# A nanobody against L-rhamnose mutarotase

The surface this nanobody covers is made of helical stretches, the loops beside them and a little neighbouring strand, with nonpolar and charged side chains lying close together. It belongs to L-rhamnose mutarotase from an unclassified Microbacterium. Every structure and binding effect here is a model prediction, so experiments might show something different.

Target sequence: MSTVVEGYRTRLRHGAAERYARTHARIPEHLHAALTRCGLVRWRIWVDGETVFHVIETRDGRERMVERMSALPQVDPAWDAAIAALVDDDPDGSAPLPLVWDSILG

Starting nanobody: QVQLVESGGGLVQAGDSLRLSCAASGRTSGVIKLGWFRQAPGKERERVASILRNSDETDYADSVKGRFTISRDNAKRTLYLQMNTLKPEDTAVYYCAARAIVGATYWGQGTQVTVSS

In silico complex, binder last:
Amino acid sequence: MSTVVEGYRTRLRHGAAERYARTHARIPEHLHAALTRCGLVRWRIWVDGETVFHVIETRDGRERMVERMSALPQVDPAWDAAIAALVDDDPDGSAPLPLVWDSILG
Amino acid sequence: QVQLVESGGGLVQAGDSLRLSCAASGRTSGVIKLGWFRQAPGKERERVASILRNSDETDYADSVKGRFTISRDNAKRTLYLQMNTLKPEDTAVYYCAARAIVGATYWGQGTQVTVSS
């Protein structure tokens, strides 16, 4: 089966970029395992100032992965709290970015 | 999916108070932060207040500090916004928002608050 690759952008609170990068330097093994069980194939994150770019590959889409994760008991409350303290309140939400070109598909 | 439904809006006079409520249903275990936003006609949607799911850490827009208070009741799956000393400038549609894991955000339909002078 083919996977789904999506790009999206999130925002960090002022000054949070270094802490955000350090937090992601070692993601807890049980959290990574839960994400994989829920459909994650590959997730790459780039930070530029207070803007965070994501490219996420999942079995059937980020939305479905989030639904599966949300149906579980909270996997890592401490990690969730740490991330929540670093992210900004984005009035535009975190809608997927439109794909404008793919060198393989055209 | 998380569904959010706001209530408590209405028409009030300057100086009055209102309390907004937001009922959350569905699969809420992935929610990490909650907030209130507002949008006046012809303006961009702006953050009013936010609160972390697992602590009492809050953040407020400068324009509402000291007048508005965000709170939540996790057992009832309800978010509140107490709005005191309302001004005509507070007139807007108020939206409840839930930030989930993996960067997803869910929005309510909004409730109108109108403050007459």
């Amino acid at each position: 089966m083919s996977t789904v690759v999506e790009g999206y952008r999130t925002r960090l609170r002022h000054g949070a970029a270094e802490r955000y990068a350090r937090t992601h330097a070692r993601i807890p093994e049980h959290l990574h395992a839960a994400l994989t069980r829920c459909g994650l194939v590959r997730w790459r994150i780039w930070v530029d100032g207070e803007t965070v770019f994501h490219v996420i590959e999942t079995r059937d889409g980020r939305e479905r992965m989030v639904e599966r994760m949300s149906a579980l008991p909270q996997v890592d409350p401490a990690w969730d709290a740490a991330i929540a303290a670093l992210v900004d309140d984005d009035p535009d939400g975190s809608a997927p970015l439109p794909l404008v070109w793919d060198s393989i598909l055209g | 999916q998380v569904q959010l439904v706001e209530s408590g809006g209405g028409l009030v006079q300057a100086g009055d108070s209102l309390r907004l409520s937001c009922a959350a249903s569905g699969r809420t275990s992935g929610v990490i932060k909650l907030g209130w936003f507002r949008q006046a006609p012809g303006k961009e949607r702006e953050r009013v207040a936010s609160i972390l799911r697992n602590s009492d850490e809050t953040d407020y827009a400068d324009s509402v500090k000291g007048r508005f208070t965000i709170s939540r009741d996790n057992a009832k799956r309800t978010l509140y916004l107490q709005m005191n000393t309302l001004k005509p400038e507070d007139t807007a549609v108020y939206y409840c928002a839930a930030r989930a894991i993996v960067g997803a955000t869910y929005w309510g339909q909004g409730t109108q608050v109108t403050v007459s002078s």

Residues are numbered sequentially along each chain, without an antibody numbering scheme. Substitutions are always in the binder, whose binding loops are CDR1, CDR2 and CDR3. Each candidate is made from, and compared with, the working design, meaning the best one so far.

## CDR3 and the edges of the site

Q: Binder Tyr106, in CDR3, only grazes target Val66. True or false: Tyr106Arg makes the nanobody a weaker binder?

A: True, it is predicted to be much weaker. No reliable bound arrangement emerges. So slight a contact hardly explains the loss, though the tyrosine may support the shape of its own loop.

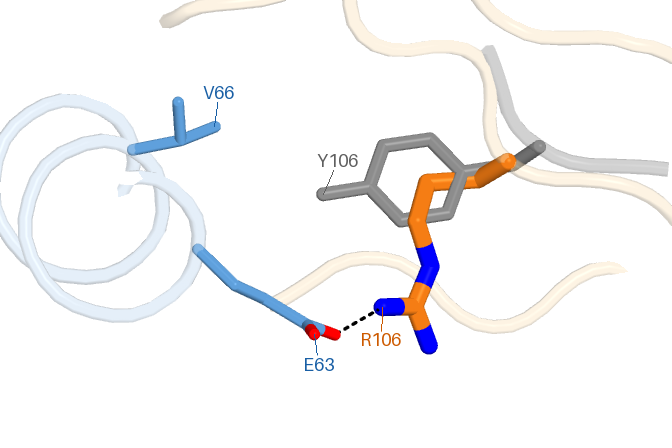
Tyr106Arg, with the old side chain in gray, the new one in orange, and target Glu63 and Val66 in blue. Here and below, any dashes link polar atoms that lie close in one sampled model; the text counts only contacts that most of the models share.

Q: Binder Arg53 brushes target Gln74. Binder Val102 nestles against target Trp43, Arg62, Met65 and Val66, its backbone hydrogen-bonded to Tyr8 and Arg62. How does Arg53Thr + Val102Leu alter recognition of the target?

A: Predicted recognition worsens, and the nanobody's placement becomes uncertain. Leucine may be too long for the valine's niche, but its effect cannot be separated from that of Arg53Thr.

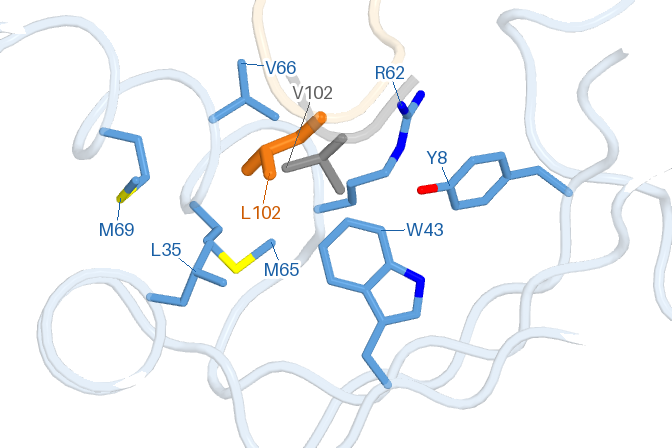
Val102Leu among target Tyr8, Trp43, Arg62, Met65 and Val66.

Q: Binder Ser29, in CDR1, hydrogen-bonds to the backbone of target Ser70 and Leu72. Should we expect Ser29Arg to boost binding?

A: No, expect a steep decline. The complex cannot be modelled with confidence. Serine reaches the target's backbone from very close range, where a long arginine probably does not fit.

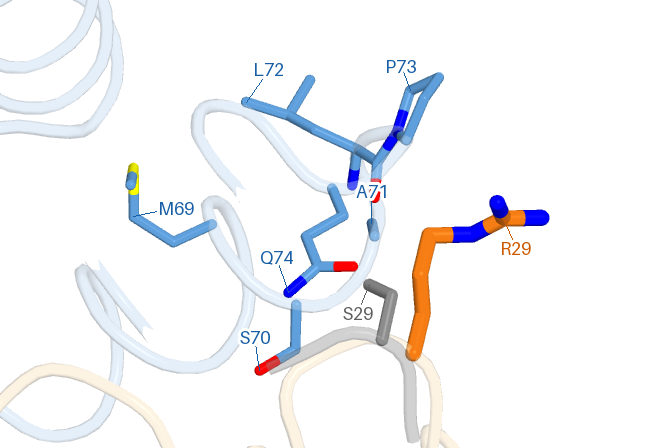
Ser29Arg beside the target stretch from Met69 to Gln74.

Q: Return to binder Tyr106 and its faint contact with target Val66. Does Tyr106His make this a weaker binder?

A: Yes, far weaker in the prediction, with no dependable binding geometry. Histidine is aromatic too, so a ring alone seems insufficient. Tyrosine's size or greater nonpolar surface may matter.

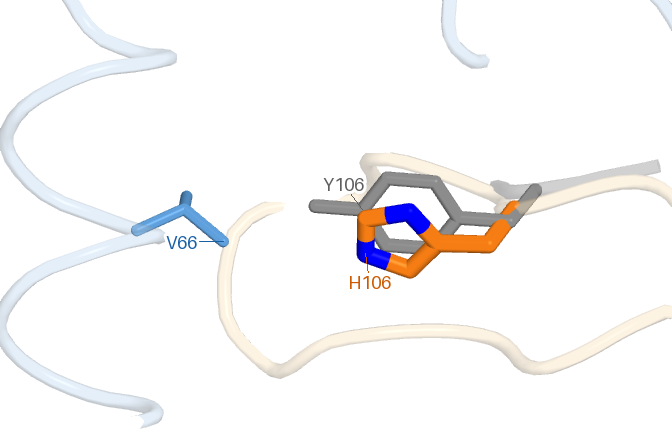
Tyr106His near target Val66.

## CDR1 and CDR2 along the target's helices and loops

Q: Binder Ser29 holds the backbone of target Ser70 and Leu72, while binder Ser50 hydrogen-bonds to target Asp89. In what direction, if any, would Ser29Leu + Ser50Lys move binding?

A: Sharply downward, as computed, and the new contacts cannot be trusted. Both substitutions replace a small hydroxyl-bearing side chain with a bulky one, so either could crowd the interface.

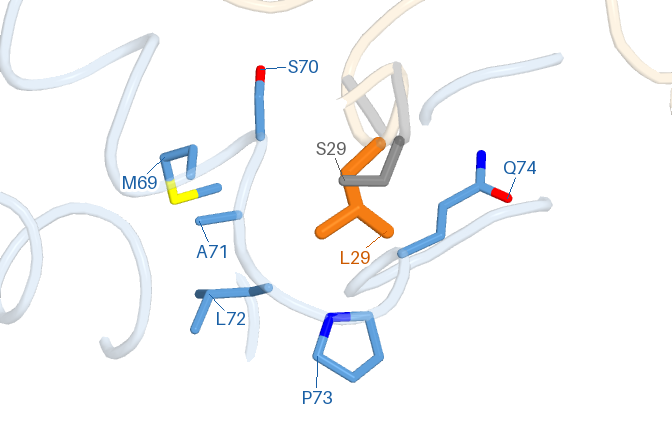
Ser29Leu, laid onto the working design's pose, beside target Ser70, Leu72 and Pro73.

Q: Binder Arg27 lies against target Ser70 and Ala71. True or false: Arg27Asp weakens binding?

A: True, predicted binding falls a long way, leaving no clear docking position. Aspartate lacks arginine's reach, and its negative charge may be unwelcome near target Glu67.

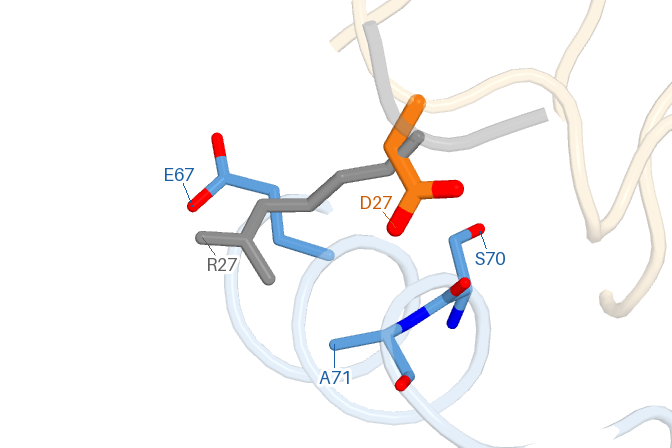
Arg27Asp with target Glu67, Ser70 and Ala71.

Q: Binder Asn54, in CDR2, just reaches target Gln74 and Pro77. How does Asn54Lys alter recognition?

A: Modelled recognition becomes much worse, and the nanobody finds no convincing seat. The light original contacts do not explain a loss this large.

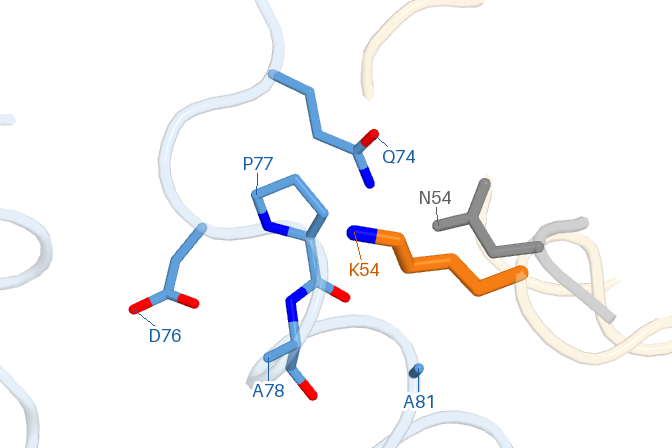
Asn54Lys, laid onto the working design's pose, near target Gln74, Asp76 and Pro77.

## Around the target's acidic loop

Q: Binder Asp59 sits near the like charge of target Asp89. Binder Arg99 rests on target Val87 and hydrogen-bonds to the backbone of Asp88. Should we expect Asp59Val + Arg99Ser to boost binding?

A: No, a large decline is predicted, with the bound arrangement in doubt. Losing arginine's contacts may outweigh any relief from repulsion, or valine may itself be harmful. The pair cannot tell us which.

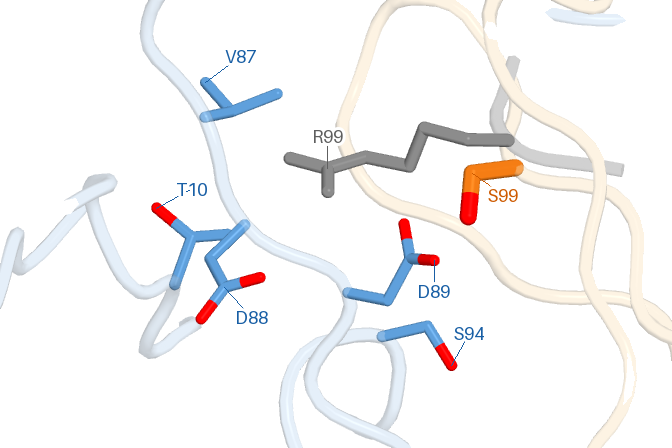
Arg99Ser beside target Val87, Asp88 and Asp89.

Q: Binder Gly30 skims target Ser70, and the backbone of binder Gly103 hydrogen-bonds to target Ser94. Does Gly30Asn + Gly103Arg make this a weaker binder?

A: Yes, it is predicted to be weaker, and its position on the target is unresolved. One or both new side chains may be too large or too polar for the available space. The starting nanobody remains the working design.

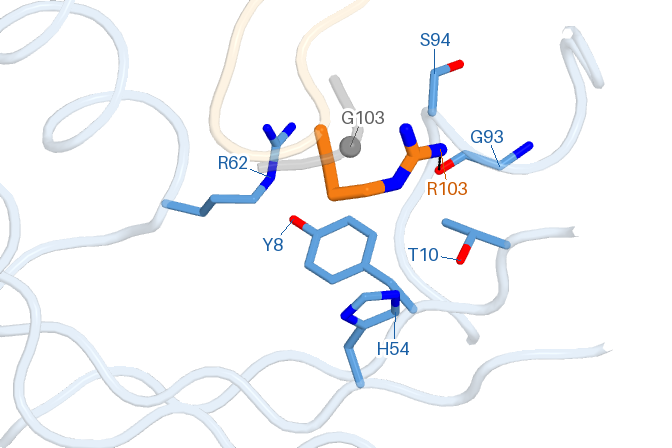
Gly103Arg among target Tyr8, Thr10, Arg62 and Ser94.

Q: Take binder Gly103 alone, with its backbone bond to target Ser94. In what direction, if any, would Gly103Ala move binding?

A: Upward, in the prediction, and Gly103Ala joins the working design. Its backbone now bonds to target Arg62 instead. Binder Lys33 gains contact with target Ala84 and binder Arg47 forms a salt bridge with target Asp88, while both lose their bridges to target Asp89. A methyl group may steady CDR3 while demanding little room, although the scattered changes leave the cause uncertain.

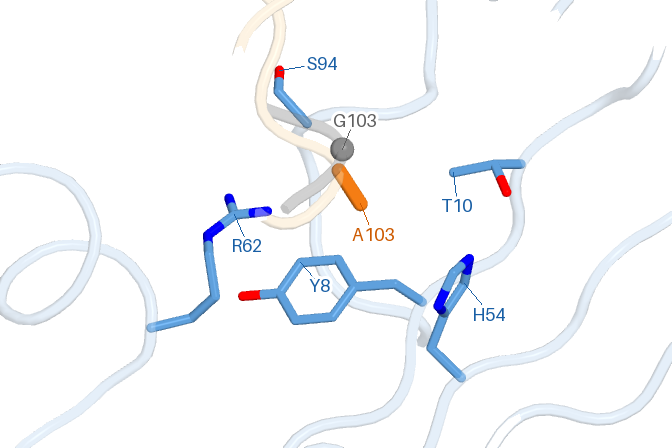
Gly103Ala with target Tyr8, Thr10, Arg62 and Ser94.

Q: In this working design, binder Asp59 forms a salt bridge with target Arg13. True or false: Asp59Trp weakens binding?

A: True, computed binding drops heavily, and no credible complex results. Tryptophan adds bulk and cannot supply the negative charge. The earlier valine also lacked it, which is consistent with a useful role for aspartate despite the nearby target Asp89.

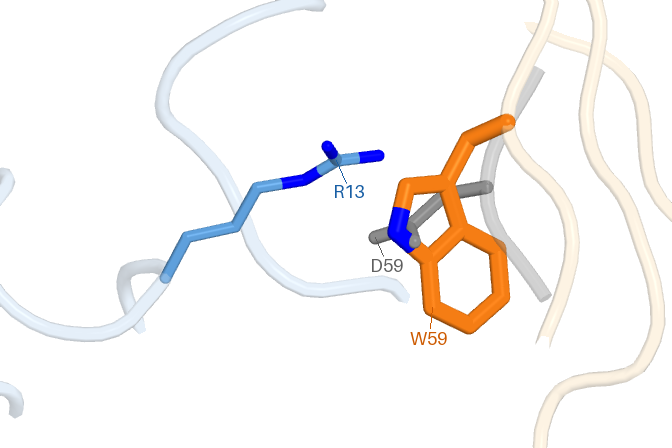
Asp59Trp next to target Arg13.

Q: Binder Ser29 bonds to the backbone of target Ser70 and Leu72, and the backbone of binder Ala103 bonds to target Arg62. How does Ser29Ile + Ala103Asn alter recognition?

A: Predicted recognition worsens greatly, with no firm placement to inspect. Isoleucine removes a hydroxyl and asparagine enlarges a small residue. Either could be responsible.

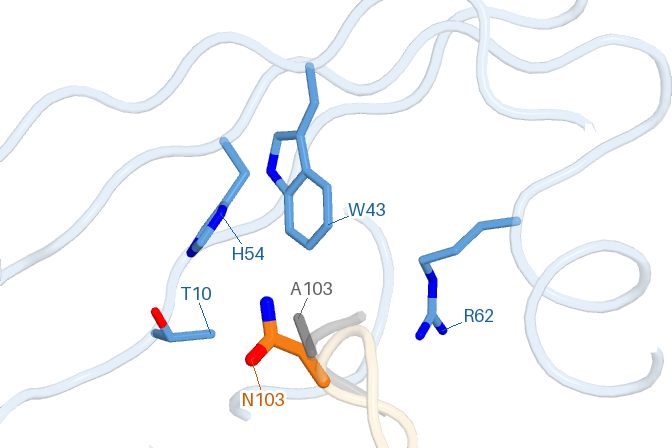
Ala103Asn among target Thr10, Trp43, His54 and Arg62.

## The faces of the target's helices

Q: Binder Leu52, in CDR2, leans on target Ala84. Should we expect Leu52Gly to boost binding?

A: No, expect a severe decline. The modelled nanobody has no well-defined position. Glycine probably leaves the helix's alanine patch uncovered, and it may also loosen CDR2.

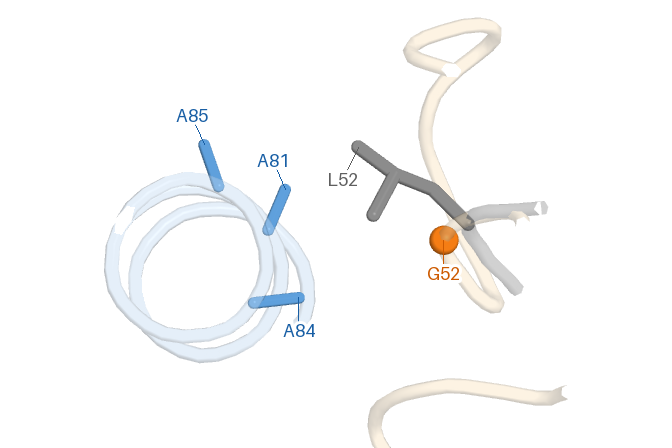
Leu52Gly opposite target Ala81, Ala84 and Ala85.

Q: Binder Gly30 makes only glancing contact with target Ser70. Does Gly30Thr make this a weaker binder?

A: No, it is predicted to be a much stronger one, and Gly30Thr is carried forward alongside Gly103Ala. Threonine fits against target Val66, Met69 and Ser70. Binder Lys33, Arg47 and Ser50 regain contacts with target Asp89, while Arg47 gives up its bridge to target Asp88. A compact, branched side chain seems to fill a gap here. Asparagine may have suited that gap less well, but it was only tried together with Gly103Arg.

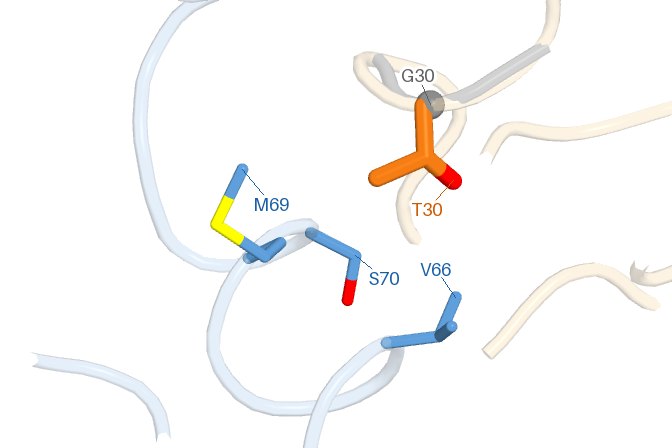
Gly30Thr with target Val66, Met69 and Ser70.

Q: Binder Ile32 sits against target Asp80 and Ala84. In what direction, if any, would Ile32Asn move binding?

A: Far downward, as modelled. Asparagine touches the same residues, but binder Thr30 loses target Val66 and binder Thr105 loses a hydrogen bond to target Ser94. Burying a polar amide without a bonding partner is costly, which may be why keeping the same neighbours is not enough.

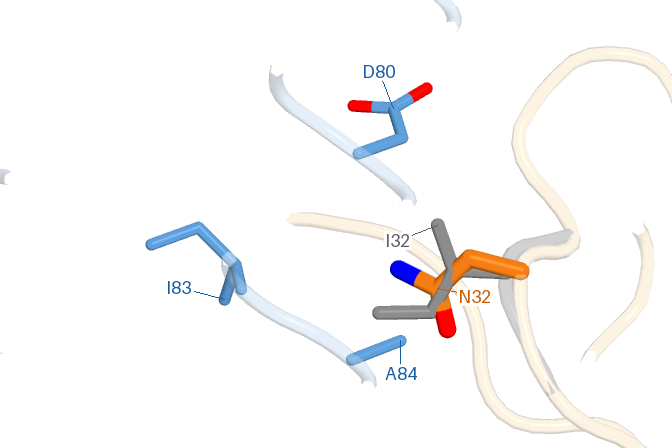
Ile32Asn beside target Asp80, Ile83 and Ala84.

Q: Besides bonding to the target's backbone, binder Ser29 now touches target Pro73 and Gln74. Binder Ile101 rests on target Met69. True or false: Ser29Thr + Ile101Lys weakens binding?

A: True, and the predicted loss is large. Threonine keeps the hydrogen bonds and lies against target Leu72 and Pro73. Lysine leaves target Met69 for a salt bridge with target Asp80. That bridge may be poor compensation for nonpolar contact, although threonine could share the blame.

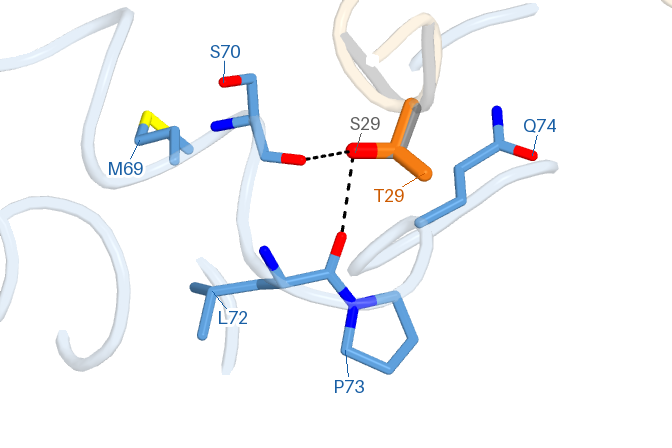
Ser29Thr near target Ser70, Leu72, Pro73 and Gln74.

Q: Binder Tyr106 still scarcely meets target Val66. How does Tyr106Asp alter recognition?

A: Computed recognition deteriorates sharply. Aspartate makes no lasting contact with the target. Binder Ile101 gains target Trp79 and Asp80, but binder Thr30 loses target Val66 and binder Lys33 lets go of target Ala84. These distant shifts suggest that tyrosine helps position the binding loops.

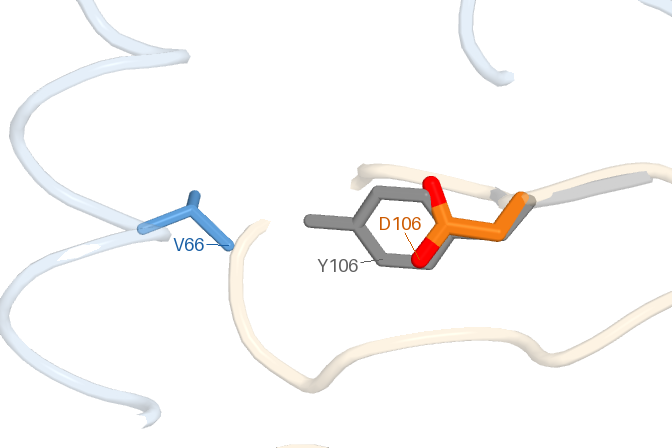
Tyr106Asp near target Val66.

Q: Consider binder Ser29, held against target Ser70, Leu72, Pro73 and Gln74, together with binder Tyr106 at the fringe of target Val66. Should we expect Ser29Glu + Tyr106Val to boost binding?

A: No, expect a major decline, with no trustworthy picture of the complex. Glutamate may crowd the target's backbone, and valine may support CDR3 poorly. Both ideas fit earlier candidates, but neither is isolated here.

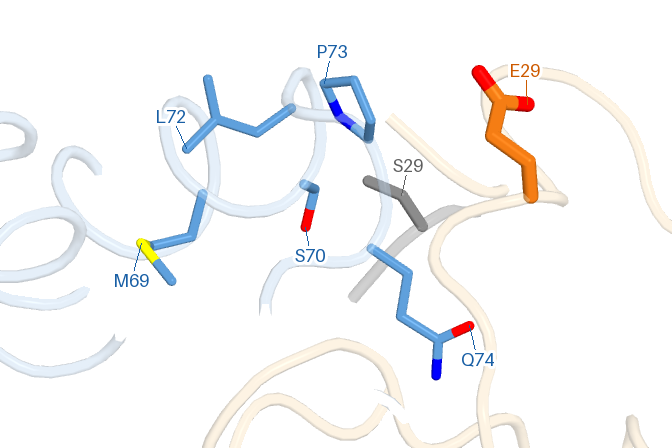
Ser29Glu beside target Ser70, Leu72, Pro73 and Gln74.

Q: Binder Leu52 contacts target Ala84, and binder Ala104 contacts target Arg62. Does Leu52Ile + Ala104Val make this a weaker binder?

A: No, the prediction is for a stronger one, and both substitutions are kept. Isoleucine spans target Ala81, Ala84 and Ala85, while valine meets target Glu63 and Val66. Binder Asn54 engages target Gln74 and Pro77, and binder Ile101 reaches target Val66. Hydrogen bonds from binder Ala103 to target Arg62 and from binder Thr105 to target Ser94 are lost. Fuller nonpolar coverage of the helices plausibly explains the gain, though neither substitution can be credited alone.

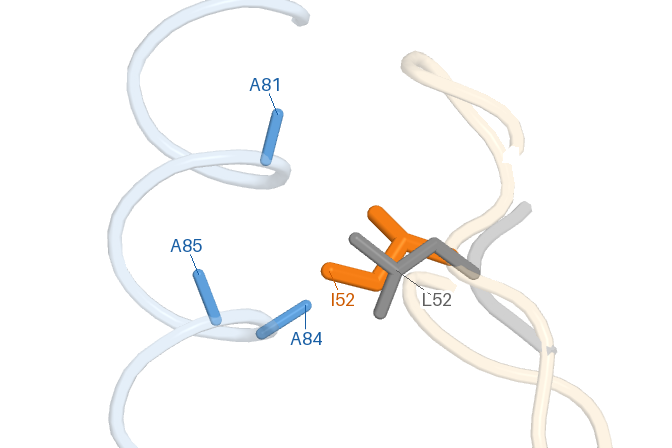
Leu52Ile opposite target Ala81, Ala84 and Ala85.

## The whole interface

The best design overall carries Gly30Thr + Leu52Ile + Gly103Ala + Ala104Val. It is predicted to bind far better than the starting nanobody, and its interface is modelled with confidence.

Its sequence: QVQLVESGGGLVQAGDSLRLSCAASGRTSTVIKLGWFRQAPGKERERVASIIRNSDETDYADSVKGRFTISRDNAKRTLYLQMNTLKPEDTAVYYCAARAIVAVTYWGQGTQVTVSS

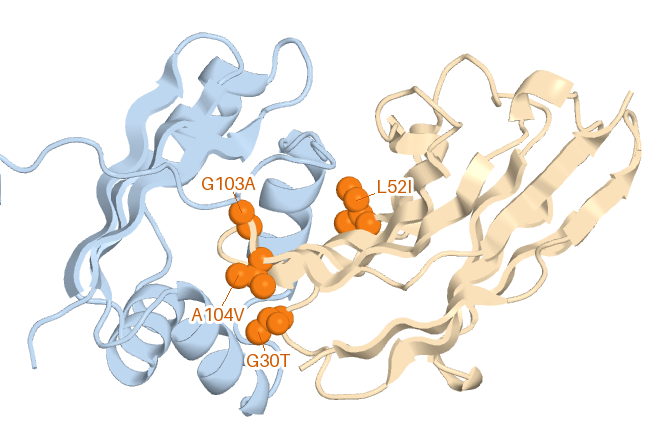
The final complex, with the target in pale blue, the binder in pale orange and the side chains that differ from the start as orange spheres.

What does this target want from a binder? Over and beside its helices, the predictions favor compact, mostly nonpolar side chains. Binder Thr30, Ile101, Val102 and Val104 gather around target Val66, while binder Ile32 and Ile52 cover the patch around target Ala84. At binder position 103 they favor alanine, which ends up against target Tyr8 with its backbone bonded to target Ser94.

Around that core, they favor keeping the polar partners. A small hydroxyl at binder Ser29 meets the target's backbone, and the amide of binder Asn54 meets target Gln74. Positive Lys33 and Arg99 on the binder face the target loop from Val87 to Asp89, and the binder's negative Glu57 and Asp59 pair with target Arg13. Some of these preferences rest on contacts alone or on paired substitutions.

The predictions disfavor bulk at binder positions 29 and 59, aspartate at 27, lysine at 54, a polar amide at 32 and removal of the side chain at 52. They also favor leaving binder Tyr106 in place, since every candidate that replaces it fares much worse despite how little of the target it touches.